# Reading a Binder Interface: Charge, Packing and Fit on a Two-Helix Surface

## The surface to be covered

The surface at issue here is mostly helical, and it mixes two kinds of chemistry. Small side chains, mainly alanines and a serine, form a shallow, fairly greasy floor. Around them stand charged residues, chiefly arginines and a glutamate, and a strand edge with a proline lies to one side. A binder has to fill the floor closely and answer the charges with opposite ones.

The target is a dinitrogenase iron-molybdenum cofactor biosynthesis domain-containing protein from Paenibacillaceae, and the sequence shown may be one domain of it. The binder is a 91-residue minibinder that meets the target largely through a β-sheet. Every structure and every outcome below is computed: a structure prediction model scored the interfaces, and nothing was measured in a laboratory.

Target sequence: MKVAFATDDGSRVNAHFGQSPMFAVYNVTKNGGELVELRKLPAVLNQDEAGKIDCRLTAVEDCTLIFIMQIGASAAARVTRRRIMPVKVPFGSPIDEQVKRLVEMLQGKPPMWLAKVLRAEEEDTVKGEEADGTIG

Starting binder sequence: MRRLFEIVRRKLRERDPNIQLRFVKQEGDELIEGRVLLPGRRPLSMVLDREGSEVFLLVIDDDGRIYAPEDLRGSEETNAAEAAERVVRAL

Modelled complex:
Amino acid sequence: MKVAFATDDGSRVNAHFGQSPMFAVYNVTKNGGELVELRKLPAVLNQDEAGKIDCRLTAVEDCTLIFIMQIGASAAARVTRRRIMPVKVPFGSPIDEQVKRLVEMLQGKPPMWLAKVLRAEEEDTVKGEEADGTIG
Amino acid sequence: MRRLFEIVRRKLRERDPNIQLRFVKQEGDELIEGRVLLPGRRPLSMVLDREGSEVFLLVIDDDGRIYAPEDLRGSEETNAAEAAERVVRAL
């Protein structure tokens, strides 16, 4: 599964979802996790909170989970509606520790809604290969 | 959305007069957020987010645990009843 981490340094979860300057995206399986990409977001002036949230939603739209130090309930509704689960962790939580925890969860039994989203993520990987090669 | 929020507040008080639904914020006429408080229980946030004719309900606690992702497609009264029920079940 793809997992995004709200970060300003690439190593720790230290950003609000709606204000994060980048997301570190990992591919996480029961065998471990690897960094896929650092997705940097430009500063956007003259946007209201909804516009900032929409920009970040687009940046993580292919992810199953997003790790953040904080997310407002309204932003959480927006990501959850897209079947993306926000996971709140303490400011400065090391990303590598969160990846380790996720690997352990994948080896156990995740909550039912998470298991459904993980299954959909696996299906999206197959569908994404087809869609990623198509110019629309 | 404020009318739907006030109906939910009323229905929550009917279920338990000690439940408070506190207004937190509203974004345009599409999204409204409230804080649910009951003495002795952890606080929750309730979000109602309208898109077209549908309202998305989220109930979430401060640890990020999600209790009620639900698309509501009924009347205002029906949607308020469902939202109140989901809040009570999460408490």

In the starting model, the binder's Val47, Leu58 and Ile60 lie over target residues Ala73, Ser74, Ala76 and Ala77, and its Phe56 reaches Ala77, Thr80 and Arg81. Binder residues Asp49 and Glu51 form salt bridges with the target's arginines, while binder Lys25 pairs with target Glu49. One pairing looks awkward: binder Glu27 sits close to target Glu49, and both are negative.

Each candidate below changes the best design so far. It is worth pausing at each mutation to guess the result.

## Strand 3 and its neighbours

The opening candidate carries Asp49 to Asn, and it is predicted to bind worse than the starting design, which stays the best design so far. Asp49, on binder strand 3, forms salt bridges with target Arg78 and Arg81. Asparagine is similar in size but neutral, so the likely cost is the lost charge. The model no longer places the variant with confidence, so its new contacts can't be read.

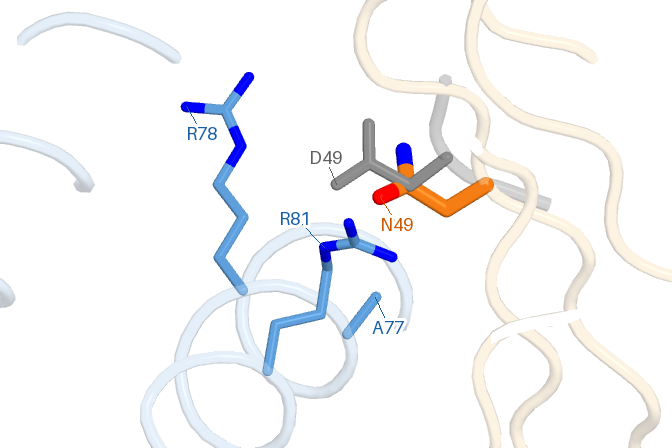
Asp49 to Asn in close-up, with the old side chain in gray, the new one in orange, and target residues Ala77, Arg78 and Arg81 in blue. The close-ups each come from a single predicted structure, whose polar contacts are dashed; the text counts only contacts that most of the models share.

The next candidate combines Leu31 to Val with Asp49 to Asn. Again the predicted effect is negative, and the starting design is kept. Leu31, on strand 2, covers target Ser74, and valine is a smaller hydrophobic side chain. Losing the charge at position 49 probably hurts here too, but the pair can't show what Leu31 to Val adds. The binding pose is uncertain.

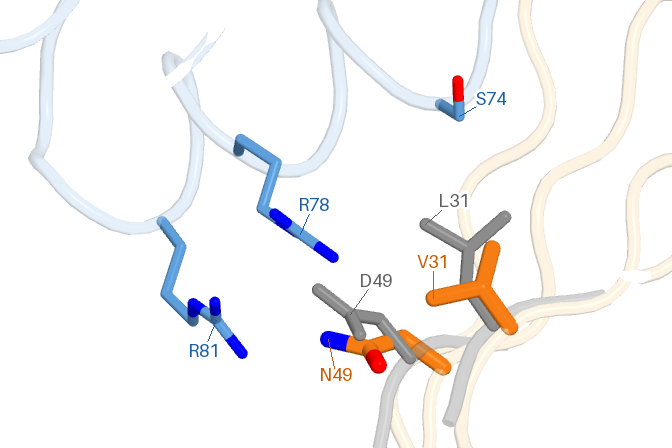
Asp49 to Asn and Leu31 to Val, laid onto the earlier design's pose, near target residues Ser74, Arg78 and Arg81.

Val47 to Thr comes next, and the modelled interaction gets much weaker; the best design so far does not change. Val47 sits on strand 3 against target Ala73, Ser74 and Ala77. Threonine has nearly the same size and shape but brings a hydroxyl group, so the probable problem is polarity in a greasy contact. No reliable arrangement of the threonine emerges from the model.

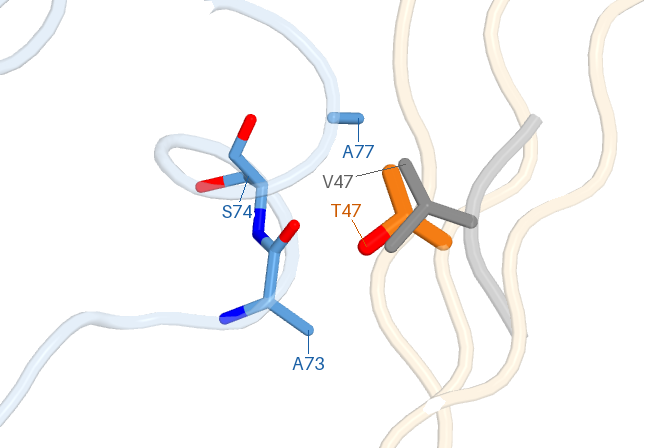
Val47 to Thr, laid onto the earlier design's pose, beside target residues Ala73, Ser74 and Ala77.

Another candidate makes two mutations, Lys25 to Ala and Val47 to Leu. Predicted binding is greatly reduced, and the starting design remains the reference. Lys25, on strand 1, had a salt bridge with target Glu49 and a hydrogen bond to target Ser74, neither of which alanine's side chain can make. Leucine keeps position 47 hydrophobic but is larger than valine. Either change could contribute, and without a trustworthy pose the two can't be separated.

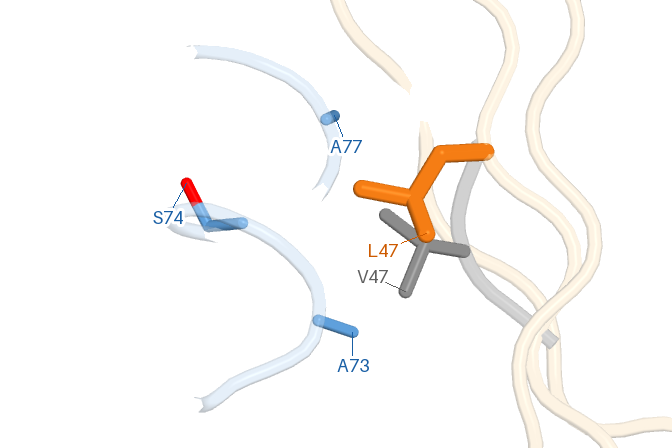
Val47 to Leu beside target residues Ala73, Ser74 and Ala77.

## Strand 1 and the loop beside the target's strand edge

Here Glu27 to Gln is paired with Asp62 to Glu, and predicted binding is essentially unchanged, so neither mutation is carried forward. Glutamine on strand 1 removes the like charge near target Glu49, yet it makes only light contact with target Ala50, Ile53, Ser74 and Arg78. In the loop, residue 62 grazes target Lys88 before and after, keeping its negative charge. Perhaps relieving a repulsion counts for little when no firm contact replaces it.

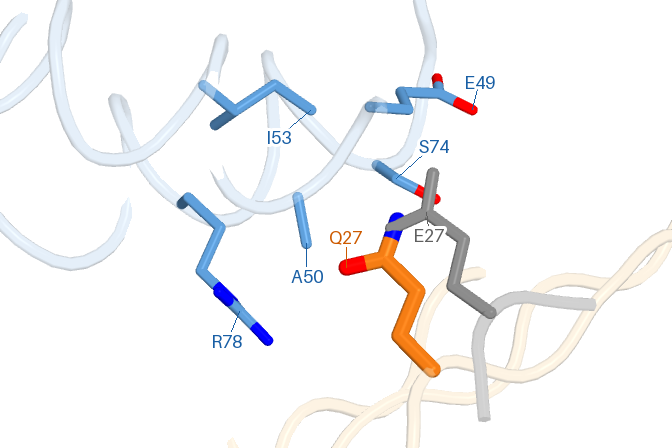
Glu27 to Gln near target residues Glu49, Ala50, Ile53, Ser74 and Arg78.

Gly64 to Val, in the same loop, is combined with Thr78 to Glu on helix 2. This candidate is predicted to bind far better and becomes the best design so far. Gly64 had no steady contact with the target, whereas Val64 packs against target Ile71, Pro86 and Lys88. Residue 78 has no steady target contact in either version. The new hydrophobic contact is the likelier source of the gain, though the two mutations were not tested apart. Binder Glu33 also gains a hydrogen bond to the backbone of target Ser74.

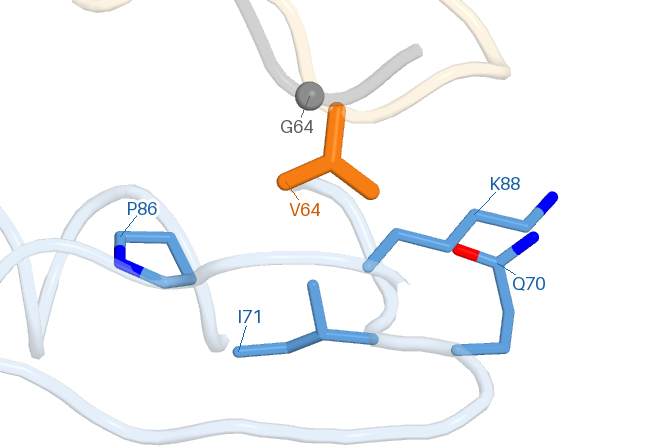
Gly64 to Val near target residues Gln70, Ile71, Pro86 and Lys88.

Asp49 to Ala now joins Asp63 to Ser, and the modelled interaction gets much weaker. Both are dropped. Alanine removes the charge that Asp49 offers target Arg78 and Arg81, which agrees with the earlier asparagine results. Asp63 lies in the loop and only brushes target Lys88, but serine removes a negative charge there as well. The pose is unclear, and the share of each mutation is unknown.

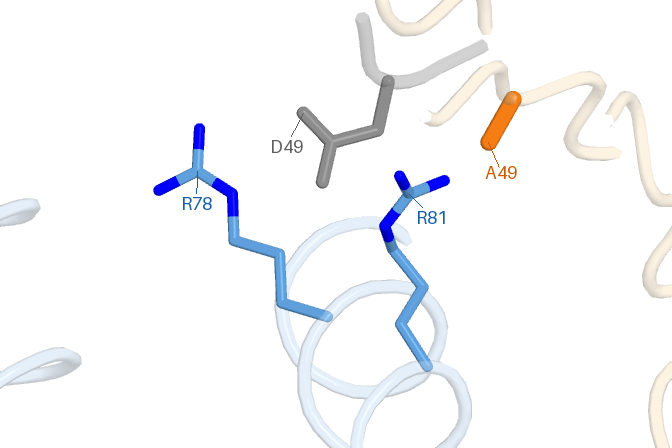
Asp49 to Ala near target residues Arg78 and Arg81.

With Val64 to Trp, the predicted effect is strongly negative, and Val64 is kept. Valine rests on target Ile71, Pro86 and Lys88. Tryptophan is also largely hydrophobic but much bulkier, so a likely reason is that the space beside these residues does not accommodate it. The model gives no dependable placement for the ring.

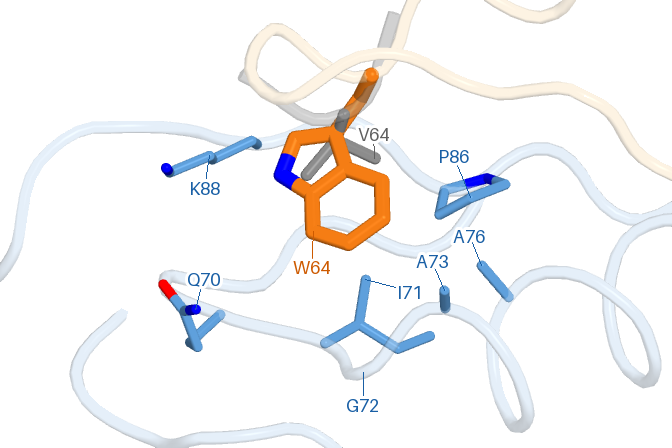
Val64 to Trp, with target residues Ile71, Ala73, Ala76, Pro86 and Lys88 among those drawn.

## The middle of the sheet

Leu58 to Glu is predicted to bind far worse, and the best design so far stands. Leu58 lies on strand 4, covering target Ala76, Ala77 and Thr80. Glutamate would put a negative charge where a greasy side chain had met two alanines, and that mismatch probably explains the drop. The variant's pose cannot be trusted in detail.

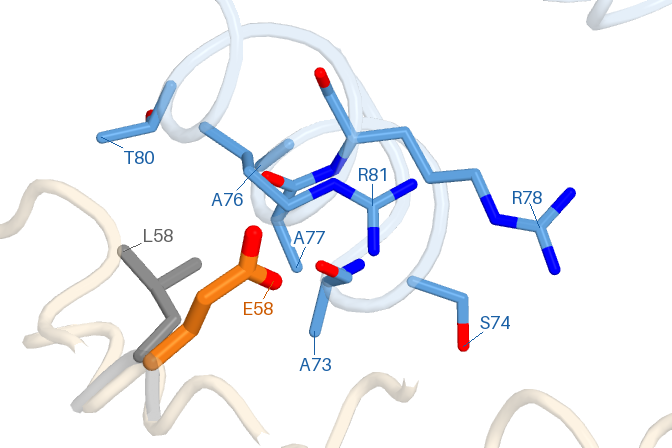
Leu58 to Glu, laid onto the earlier design's pose, among target residues including Ala76, Ala77 and Thr80.

## The strand 1 edge and the loop

Glu27 to Gly together with Val64 to Tyr leaves predicted binding greatly reduced, so both are set aside. In the best design so far, Glu27 still sits near target Glu49 but also forms a salt bridge with target Arg78; glycine has no side chain to make one. Tyrosine, like tryptophan, is far larger than the valine it replaces on target Ile71, Pro86 and Lys88. Either loss may matter, and the modelled pose is too uncertain to divide the blame.

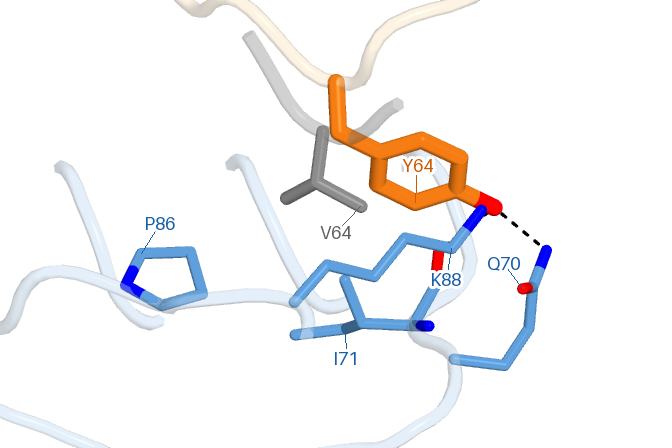
Val64 to Tyr near target residues Gln70, Ile71, Pro86 and Lys88.

For Glu27 to Phe alone, the predicted effect is positive, and this candidate becomes the best design so far. Phenylalanine gives up the salt bridge with target Arg78, but it also ends the clash of like charges with target Glu49. It packs on target Glu49, Ala50, Ile53 and Ser74, so a broad hydrophobic contact probably outweighs the lost charge pair. Elsewhere, binder Lys25 now packs on target Glu49, and binder Asp63 forms a salt bridge with target Lys88.

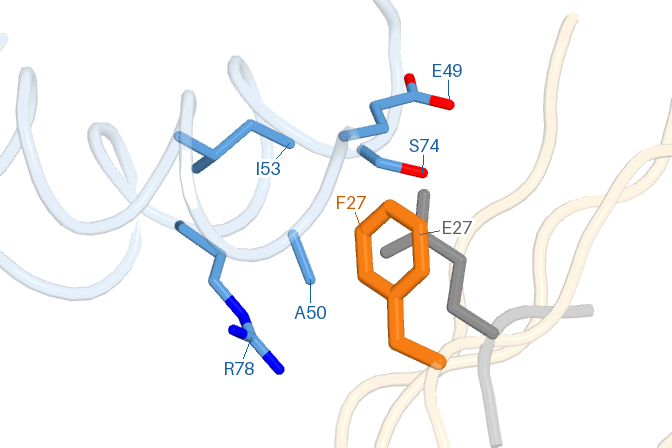
Glu27 to Phe near target residues Glu49, Ala50, Ile53, Ser74 and Arg78.

## Strands 4 and 5 at the rim

Glu54 to Lys and Pro69 to Gln arrive together, and the modelled interaction gets stronger. Both are carried forward. Residue 54, on strand 4, has no steady target contact before or after. On strand 5, Pro69 packed against target Thr80, while Gln69 only touches it lightly. The local contacts therefore don't explain the gain, although binder Asp49 now also packs against target Arg78. Credit stays with the pair.

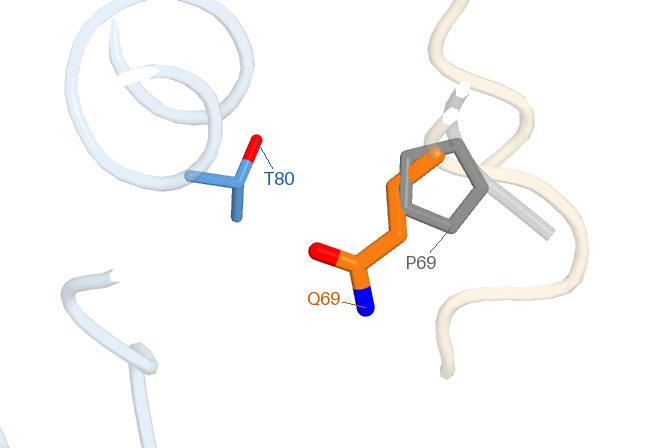
Pro69 to Gln near target residue Thr80.

Arg50 to Lys is then combined with Gln69 to Glu, and predicted binding falls sharply; the best design so far is retained. Arg50, on strand 3, only skims target Arg81, and lysine preserves its positive charge. Gln69 has a similarly light touch on target Thr80, where glutamate adds a negative charge. Such slight contacts don't account for so large a drop, and the model offers no firm pose to help.

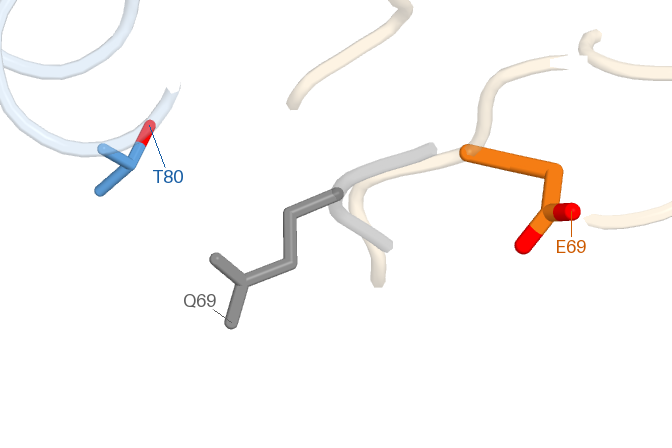
Gln69 to Glu, laid onto the earlier design's pose, near target residue Thr80.

Phe27 to Glu and Gln69 to Pro restore the starting residues at both positions. This candidate is predicted to bind far worse and is not adopted. Glu27 regains its salt bridge with target Arg78, and Pro69 packs on target Thr80 once more. But the phenylalanine's contacts with target Glu49, Ala50, Ile53 and Ser74 disappear, as do binder Lys25's contacts with target Glu49 and binder Glu30's salt bridge with target Arg78. Losing the hydrophobic packing is a probable cause, but the role of Gln69 to Pro remains open.

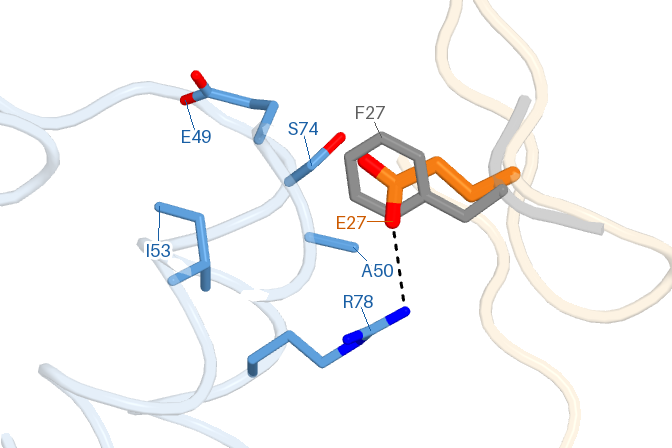
Phe27 to Glu near target residues Glu49, Ala50, Ile53, Ser74 and Arg78.

## The loop and the outer contacts

Val64 to Gly is paired with Arg65 to Asn, and predicted binding is reduced, so the valine stays. Glycine leaves target Ile71, Pro86 and Lys88 without their hydrophobic partner. Residue 65 has no steady target contact in either form. The neighbouring loop residues suffer too: binder Asp62 loses a backbone hydrogen bond to target Gln70, and binder Asp63 loses its salt bridge with target Lys88. The missing valine side chain is the likelier reason, though the pair leaves some doubt.

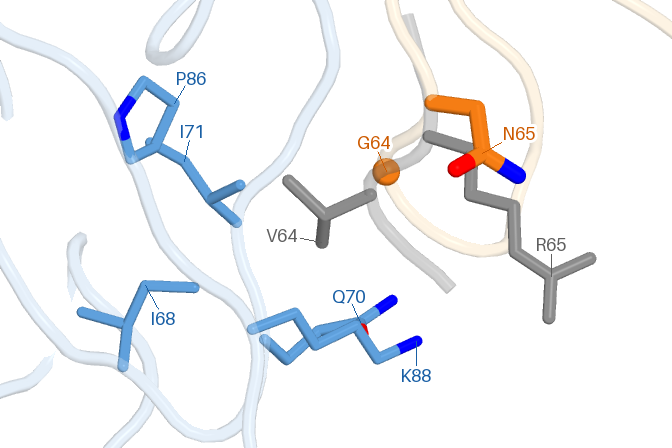
Val64 to Gly and Arg65 to Asn near target residues Ile68, Gln70, Ile71, Pro86 and Lys88.

Lys54 to Asp leaves predicted binding about the same, and Lys54 is kept. Aspartate makes a faint contact with target Arg81. Around that arginine, binder Asp49 swaps its salt bridge for a backbone hydrogen bond, and binder Asp71 gains a salt bridge. These gains and losses may roughly cancel.

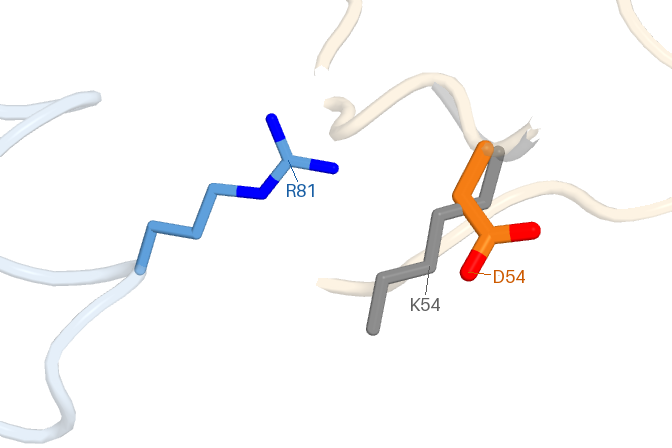
Lys54 to Asp near target residue Arg81.

With Ile66 to Leu, there is again no clear change in predicted binding, and the isoleucine remains. Ile66, in the loop, packs on target Pro86; Leu66 packs on target Met85 instead. One hydrophobic contact replaces another, between side chains of similar size, which fits the level result.

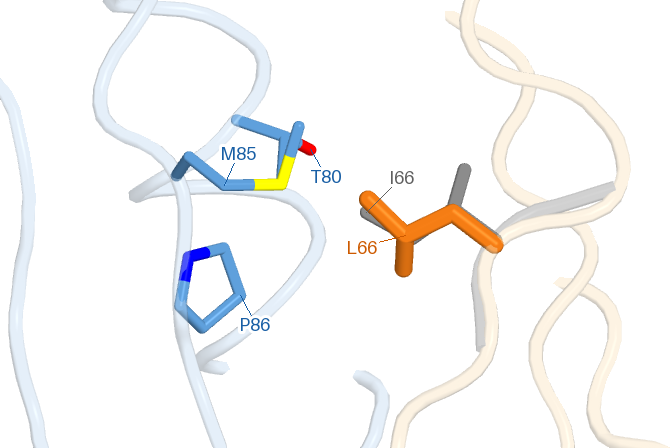
Ile66 to Leu near target residues Thr80, Met85 and Pro86.

## The assembled interface

The overall best is the design that carries Glu27 to Phe, Glu54 to Lys, Gly64 to Val, Pro69 to Gln and Thr78 to Glu. It is predicted to bind far better than the starting design, and its modelled interface is confident.

Final binder sequence: MRRLFEIVRRKLRERDPNIQLRFVKQFGDELIEGRVLLPGRRPLSMVLDREGSKVFLLVIDDDVRIYAQEDLRGSEEENAAEAAERVVRAL

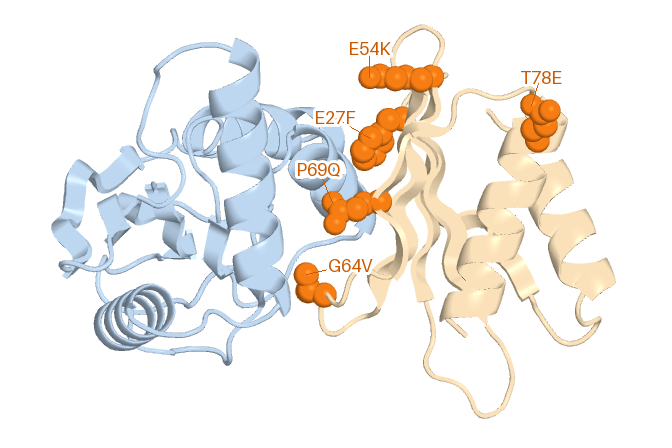
The whole final complex, with the target in pale blue, the binder in pale orange, and side chains that differ from the start as orange spheres.

## What this target wants from a binder

Over the alanine-rich helix, the predictions favor hydrophobic side chains that fit closely. Position 58 should stay greasy, since glutamate is predicted to be very costly there. Position 47 favors valine: threonine alone does badly, and leucine does badly in company with the loss of Lys25. Phe56 and Ile60 also cover this helix, but they were never varied.

Opposite target Arg78 and Arg81, position 49 should carry a negative charge. Every neutral replacement there is predicted to be worse, though only asparagine was tried alone. Glu51 makes a similar salt bridge but is untested.

Near target Glu49, position 27 favors a large hydrophobic side chain, with phenylalanine the best of those tried. Glutamate places like charges close together, and glutamine makes only weak contact.

Beside target Ile71, Pro86 and Lys88, position 64 favors a mid-sized hydrophobic side chain. Valine suits it, glycine appears to leave it empty, and tryptophan is predicted to be far too much; tyrosine points the same way, though it was tested with another change. Position 66 tolerates either isoleucine or leucine.

At the rim, the lessons are softer. Position 54 accepts lysine or aspartate about equally, and glutamine at position 69 is supported only in combination. The main things to avoid are polar or charged groups over the alanines, neutral residues facing the arginines, and oversized rings in the loop.